Side-chain requirements of a minibinder against an Oscillospiraceae DUF2262 domain-containing protein

A surface that mixes exposed hydrocarbon with charged groups asks a binder to cover the former without stranding the latter away from water or a polar partner. The largely helical site studied here, on a DUF2262 domain-containing protein from Oscillospiraceae, posed this problem: its phenylalanines and isoleucines lay among acidic residues.

Target sequence: MGHFVSIRGWIECEEGDIIFIKEIMDNFCRNYTKHFIKEETKKLYQKGWQIPNEFINWSAYIFYGADIREYHTDFIKDQIIAIAASNKEIEGYFHVDDDEGNIKVSWKLYKGELIVSERK

Starting minibinder, 79 residues: SRERQLEKLARAARKFLENSGDNPFLLEILANVIIDELPDFLAEIIEVVKEFADKQSGETRQLVLAVAERLEERLEELQ

In silico complex, binder last:
């Protein structure tokens, strides 16, 4: 058993944002080099993204949920940072907890940035 | 309709450029989306990109104009 983090949360955007957000995700799958990650592992982690095919009115909600290796956390975090940078109106919120009791944080997308805060 | 779809796309592209126009990575994202997913709107989106570039200066203008050039090359390939 290794050290894992649970990442789960949502991104609120507009319907028109979806196509750009998907390309950010796909680009990370193709071109992420900050850490070595096997191609099959990157594809597995990307399955945690849930992107709607249909929308209710003007808002769209994208979800992420997965348990991944703790040392691969930046692969998901850096995608979220890029999504935040692409549109200052995108909001979102994630809980990130590890399985050893050492990490318990939130990630908040607000005004183009990802804000990390400890949770109690 | 195509006209309504273009209006939505143009608004989204303008917003993306306003937030990302000085970011080479995100400009690559924009180019990839337009080239790969929205070729039917290339000519119109090129004009949106050029209009944005005209409002910029320095390196930002040059980065955004380079995106317009890449889109124009793709448009020529499809003709």
């Amino acid at each position: 058993m290794g050290h894992f983090v649970s990442i789960r949360g949502w991104i609120e955007c507009e319907e028109g944002d979806i196509i750009f957000i998907k390309e950010i995700m796909d680009n990370f799958c193709r071109n992420y080099t900050k850490h070595f990650i096997k191609e099959e592992t990157k594809k597995l982690y990307q399955k945690g993204w849930q992107i709607p095919n249909e929308f209710i009115n003007w808002s769209a909600y994208i979800f992420y949920g997965a348990d991944i290796r703790e040392y691969h956390t930046d692969f998901i975090k850096d995608q979220i940072i890029a999504i935040a940078a692409s549109n200052k109106e995108i909001e979102g919120y994630f809980h990130v907890d590890d399985d050893e009791g050492n990490i318990k944080v939130s990630w908040k997308l607000y005004k183009g940035e990802l804000i990390v805060s400890e949770r109690k | 309709s195509r006209e309504r779809q273009l209006e939505k796309l143009a608004r989204a592209a303008r917003k993306f450029l306003e937030n990302s126009g000085d970011n080479p990575f995100l400009l690559e994202i924009l180019a990839n989306v337009i080239i790969d997913e929205l070729p039917d709107f290339l000519a119109e989106i090129i004009e949106v990109v050029k209009e944005f570039a005209d409002k910029q200066s320095g390196e930002t203008r040059q980065l955004v104009l380079a995106v317009a050039e890449r889109l124009e090359e793709r448009l020529e390939e499809l003709q």

All structures and outcomes below were computed predictions, and none was tested experimentally. Each mutant was compared with the baseline, the best design up to that point.

1. Carrying S20D, the binder was predicted to bind far worse than the baseline. Ser20, in binder helix 1, had only grazed target Ala85 and Ser86, and the mutant could not be placed reliably. A larger, charged group may have been hard to accommodate there.

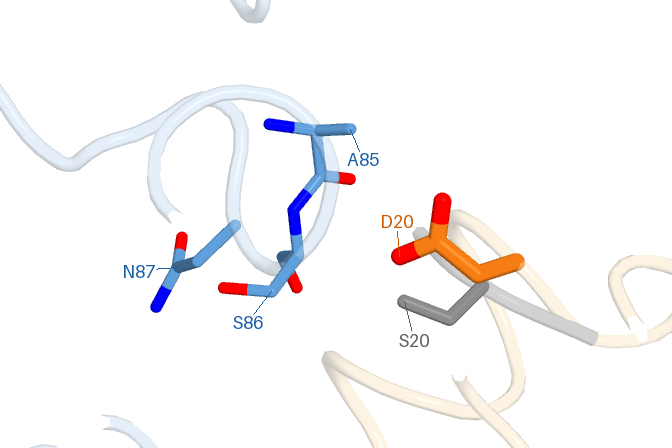
S20D beside target Ala85, Ser86 and Asn87, with the old side chain gray, the new one orange and target residues blue. Here and below, any dashes link polar atoms that lie close in one sampled model; only those that persist from model to model count as bonds in the text.

2. The predicted interaction between the target and the A13W/F25Y mutant suffered greatly. Binder Ala13 in helix 1 had brushed target Phe20, while binder Phe25 in helix 2 had rested against target Asn27 and Phe28. No dependable complex emerged, and the indole's bulk could not be separated from the added hydroxyl as a possible cause.

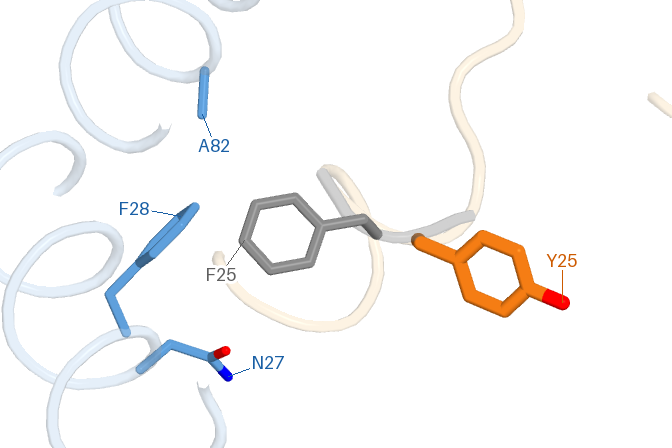
F25Y, superimposed on the baseline pose, with target Asn27, Phe28 and Ala82.

3. Had L30I been adopted, the target would have been held far more weakly, according to the prediction. Leu30 in binder helix 2 had lain against target Phe20, whereas the mutant's position was uncertain. Because the two side chains are isomers, branching nearer the backbone probably spoiled the fit or the helix.

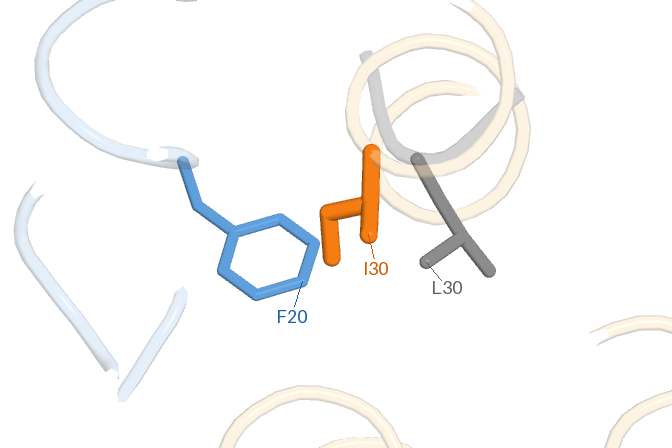
L30I, superimposed on the baseline pose, with target Phe20.

4. With A13T, the binder was predicted to bind about as well as the baseline, which was retained. Like alanine, binder Thr13 only skimmed target Phe20, so its extra methyl and hydroxyl apparently found little to engage.

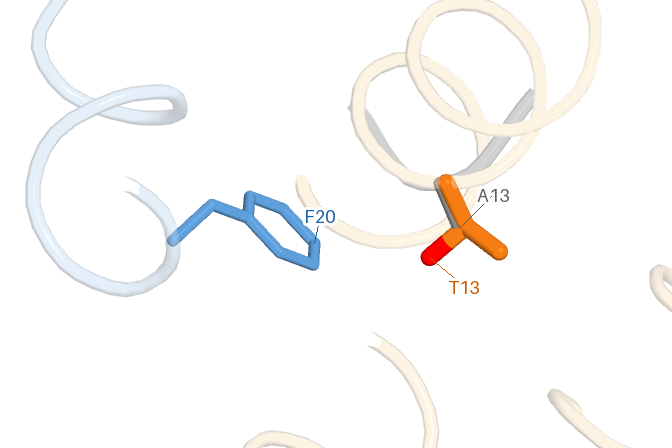
A13T beside target Phe20.

5. The modelled interaction with the I29G mutant deteriorated sharply. Ile29 in binder helix 2 had nestled against target Glu23, Ile24 and Asn27, and without it no convincing binding mode remained. Glycine presumably removed that packing and may also have loosened the helix.

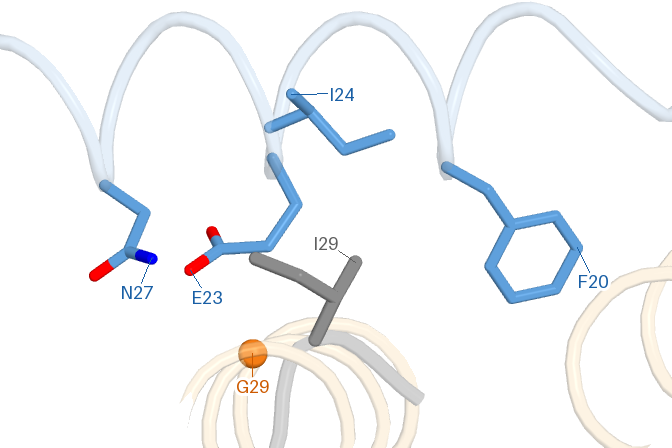
I29G with target Phe20, Glu23, Ile24 and Asn27.

6. Adopting K15Q and N19L together was predicted to leave the target much more weakly held. In binder helix 1, Lys15 had formed salt bridges with target Glu14 and Glu89, and binder Asn19 had lain along target Ser86, Asn87 and Lys88. The mutant's geometry was unreliable. Either the lost charge or a hydrocarbon beside this polar stretch could have been responsible.

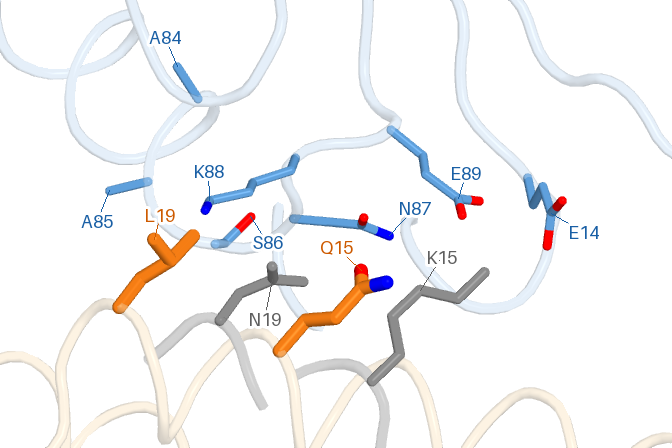
K15Q and N19L with target Glu14 and the segment from Ala84 to Glu89.

7. Bearing N19Y, the binder was predicted to bind much worse than the baseline. No trustworthy arrangement replaced the asparagine's contacts with target Ser86, Asn87 and Lys88. This polar turn out of a target helix seemed to suit a compact amide better than an aromatic ring.

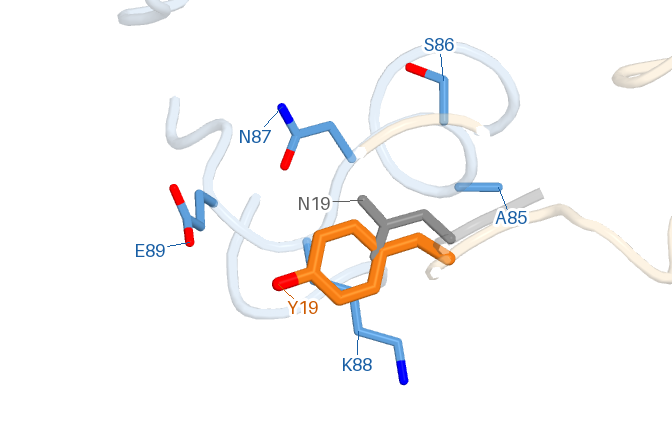
N19Y beside target residues Ala85 to Glu89.

8. The computed interaction between the target and the S20R mutant suffered severely. Arginine gave up serine's faint contact with target Ala85 and Ser86 and found no lasting partner. Binder Asn19 lost its packing against target Ser86 but gained a hydrogen bond to target Asn87, and binder Leu9 met target Phe20. Together with S20D, this suggested that added size or charge of either sign was unwelcome here.

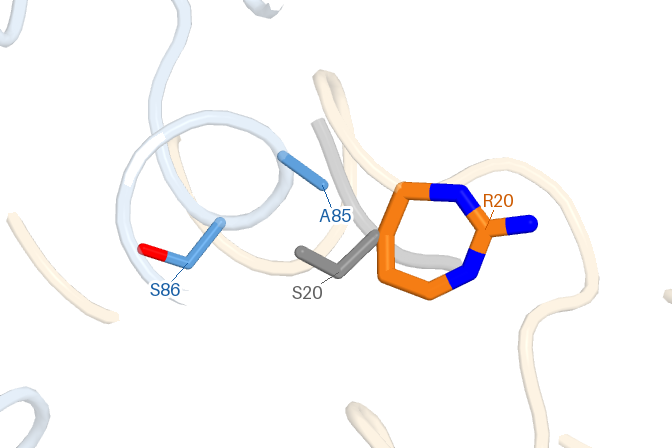
S20R beside target Ala85 and Ser86.

9. Had N32S been adopted, the predicted hold on the target would have been far weaker. Asn32 in binder helix 2 had both leaned on and hydrogen-bonded to target Glu23. The mutant could not be positioned with confidence, but serine was plausibly too short to do the same.

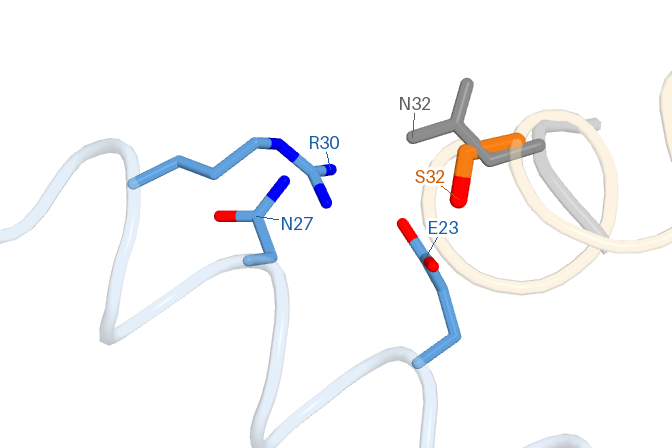
N32S, superimposed on the baseline pose, with target Glu23, Asn27 and Arg30.

10. Carrying I29H and E37F, the binder was expected to bind far worse than the baseline. Binder Ile29 had covered target Glu23, Ile24 and Asn27, and Glu37 in the same binder helix had touched target Ile19. The new contacts were indeterminate. A polar ring may have replaced isoleucine poorly, although neither substitution was examined alone.

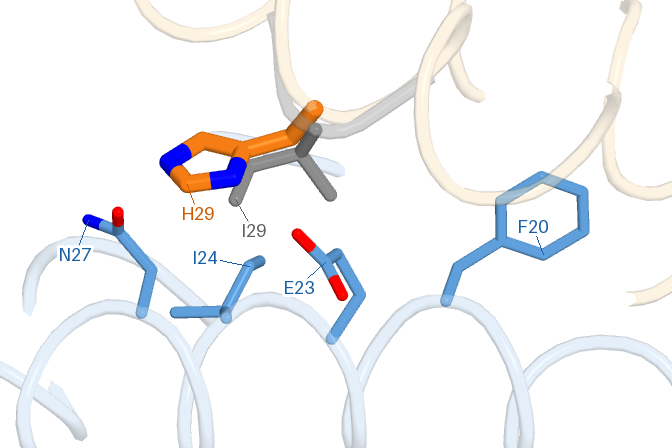
I29H with target Phe20, Glu23, Ile24 and Asn27.

11. The predicted interaction with the L30F mutant benefited, and this design became the baseline. Binder Phe30 met target Phe20 as leucine had, and binder Arg11 gained a salt bridge to target Glu14. An aromatic partner probably complemented the target ring better. Given the isoleucine result, shape appeared to matter beyond hydrophobicity alone.

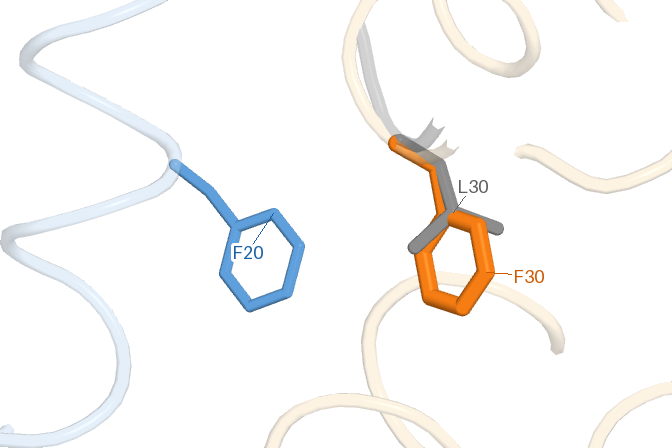
L30F beside target Phe20.

12. Adding A12S and L26I was predicted to loosen the hold on the target greatly. Ala12 in binder helix 1 had sat against target Gly16, whereas serine hydrogen-bonded to target Asp17. Leu26 in binder helix 2 had covered target Ala85 and Ser86, whereas isoleucine made no persistent contact. Binder Ser20 gained a hydrogen bond to the backbone of target Ala85, and binder Ile34 reached target Phe20. These gains apparently did not replace the lost packing, although the two substitutions' effects remained entangled.

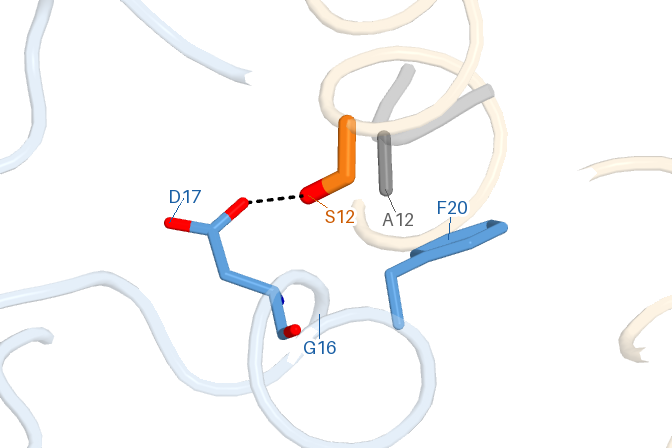
A12S with target Gly16, Asp17 and Phe20.

13. With I29V, the binder was predicted to bind worse than the baseline. Valine still met target Glu23 and Ile24 but no longer reached Asn27. Binder Leu26 gained contact with target Ile24, which seemingly did not compensate for the shorter side chain.

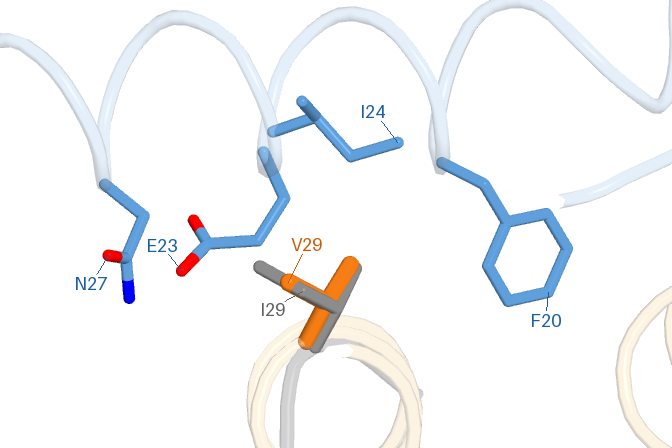
I29V with target Phe20, Glu23, Ile24 and Asn27.

14. The modelled interaction between the target and the S20A/E37H mutant improved, and both substitutions joined L30F in the baseline. Binder Ala20 lacked even serine's light contact, while binder His37 lay against target Ile19 as glutamate had. Binder Asp36 came near the like-charged target Glu23, so the contacts did not explain the gain. Removing a negative charge near an acidic surface may have helped, but neither substitution could be credited individually.

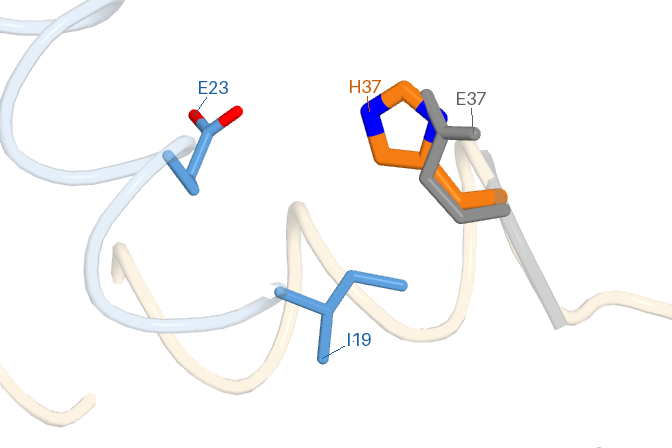
E37H with target Ile19 and Glu23.

15. Had V33A been adopted, the target would have been held about equally tightly in the prediction, so the baseline stood. In binder helix 2, alanine kept valine's contacts with target Phe20 and Glu23 but lost Ile19. Binder Leu9 and Ala12 now met target Phe20, and binder Arg11 paired with target Glu89. These gains may have offset the losses, which included hydrogen bonds from binder Asn19 to the target Lys88 backbone and from binder Asn32 to target Glu23.

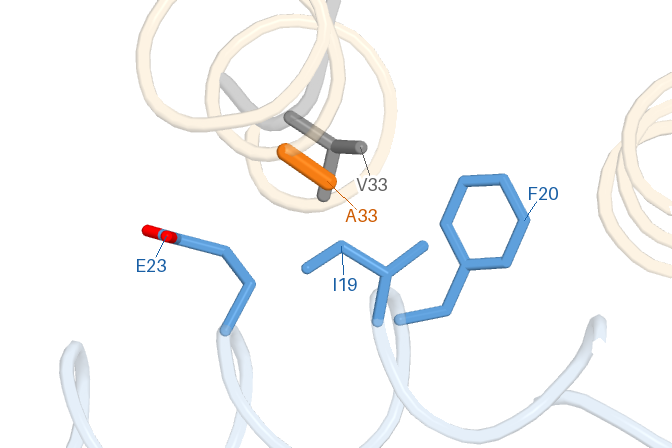
V33A with target Ile19, Phe20 and Glu23.

16. Carrying L9Y, the binder was predicted to bind better than the baseline, and the substitution was kept. Leu9 in binder helix 1 had lacked a consistent partner, whereas tyrosine lay over target Gly16 and Ile19. Its ring probably covered surface left open by glycine's lack of a side chain. Binder Lys8 also settled against target Glu15 and Gly16, and binder Arg11 gained a salt bridge to target Glu89, although binder Lys15 lost contact with target Asn87.

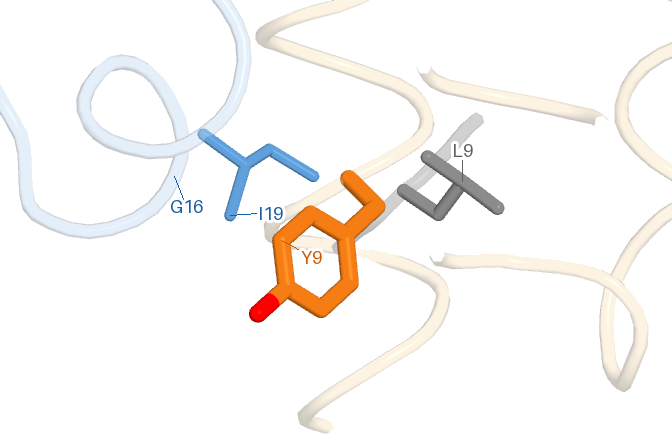
L9Y with target Gly16 and Ile19.

17. The computed interaction with the K8H mutant suffered, and the baseline was unchanged. Binder Lys8 had lain against target Glu15 and Gly16 and formed a salt bridge with the former, but histidine scarcely reached either. A new hydrogen bond from binder Asn19 to the target Ser86 backbone apparently could not make up for the shorter, mostly neutral side chain.

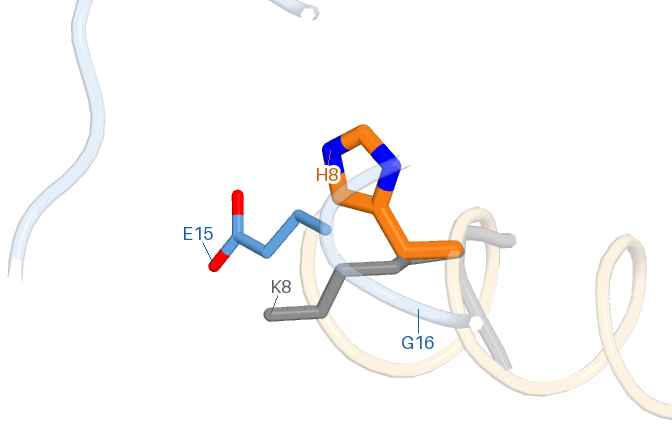
K8H with target Glu15 and Gly16.

The best design overall carried L9Y, S20A, L30F and E37H. It was predicted to bind far better than the starting minibinder, and its interface was modelled with confidence.

Final sequence: SRERQLEKYARAARKFLENAGDNPFLLEIFANVIIDHLPDFLAEIIEVVKEFADKQSGETRQLVLAVAERLEERLEELQ

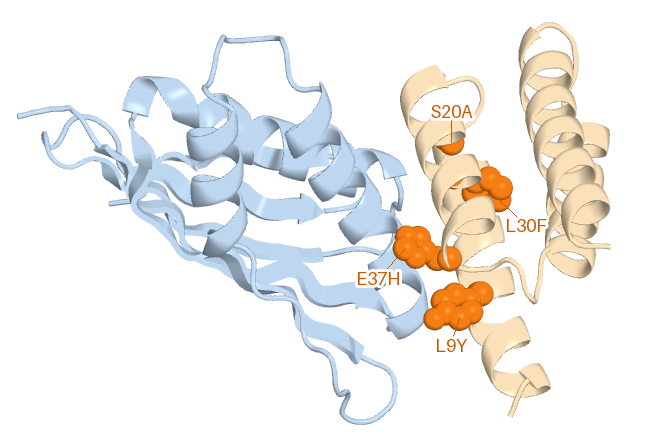
The final complex, with the target pale blue, the binder pale orange and side chains that differed from the start as orange spheres.

The predictions favored a closely fitted nonpolar center. Binder Ala12, Phe16, Phe30, Val33 and Ile34 surrounded target Phe20, with an aromatic ring preferred at position 30. Binder Tyr9 extended this cover over target Gly16 and Ile19, and a full-length isoleucine at binder position 29 spanned target Glu23, Ile24 and Asn27. Binder Phe25 and Leu26 added packing, although they, like Ala12, were changed only in double mutants.

Around that center, the predictions favored long cationic side chains at binder positions 8, 11 and 15, facing target Glu14, Glu15, Asp17 and Glu89, with the most direct evidence at position 8. They also favored asparagines at binder positions 19 and 32 and a small neutral residue at 20, where alanine was beneficial in combination with His37. Threonine at 13 and alanine at 33 were tolerated without gain. The binder changes to avoid were charged groups at 20, tyrosine at 19, isoleucine at 30, histidine at 8 and shorter side chains at 29 or 32.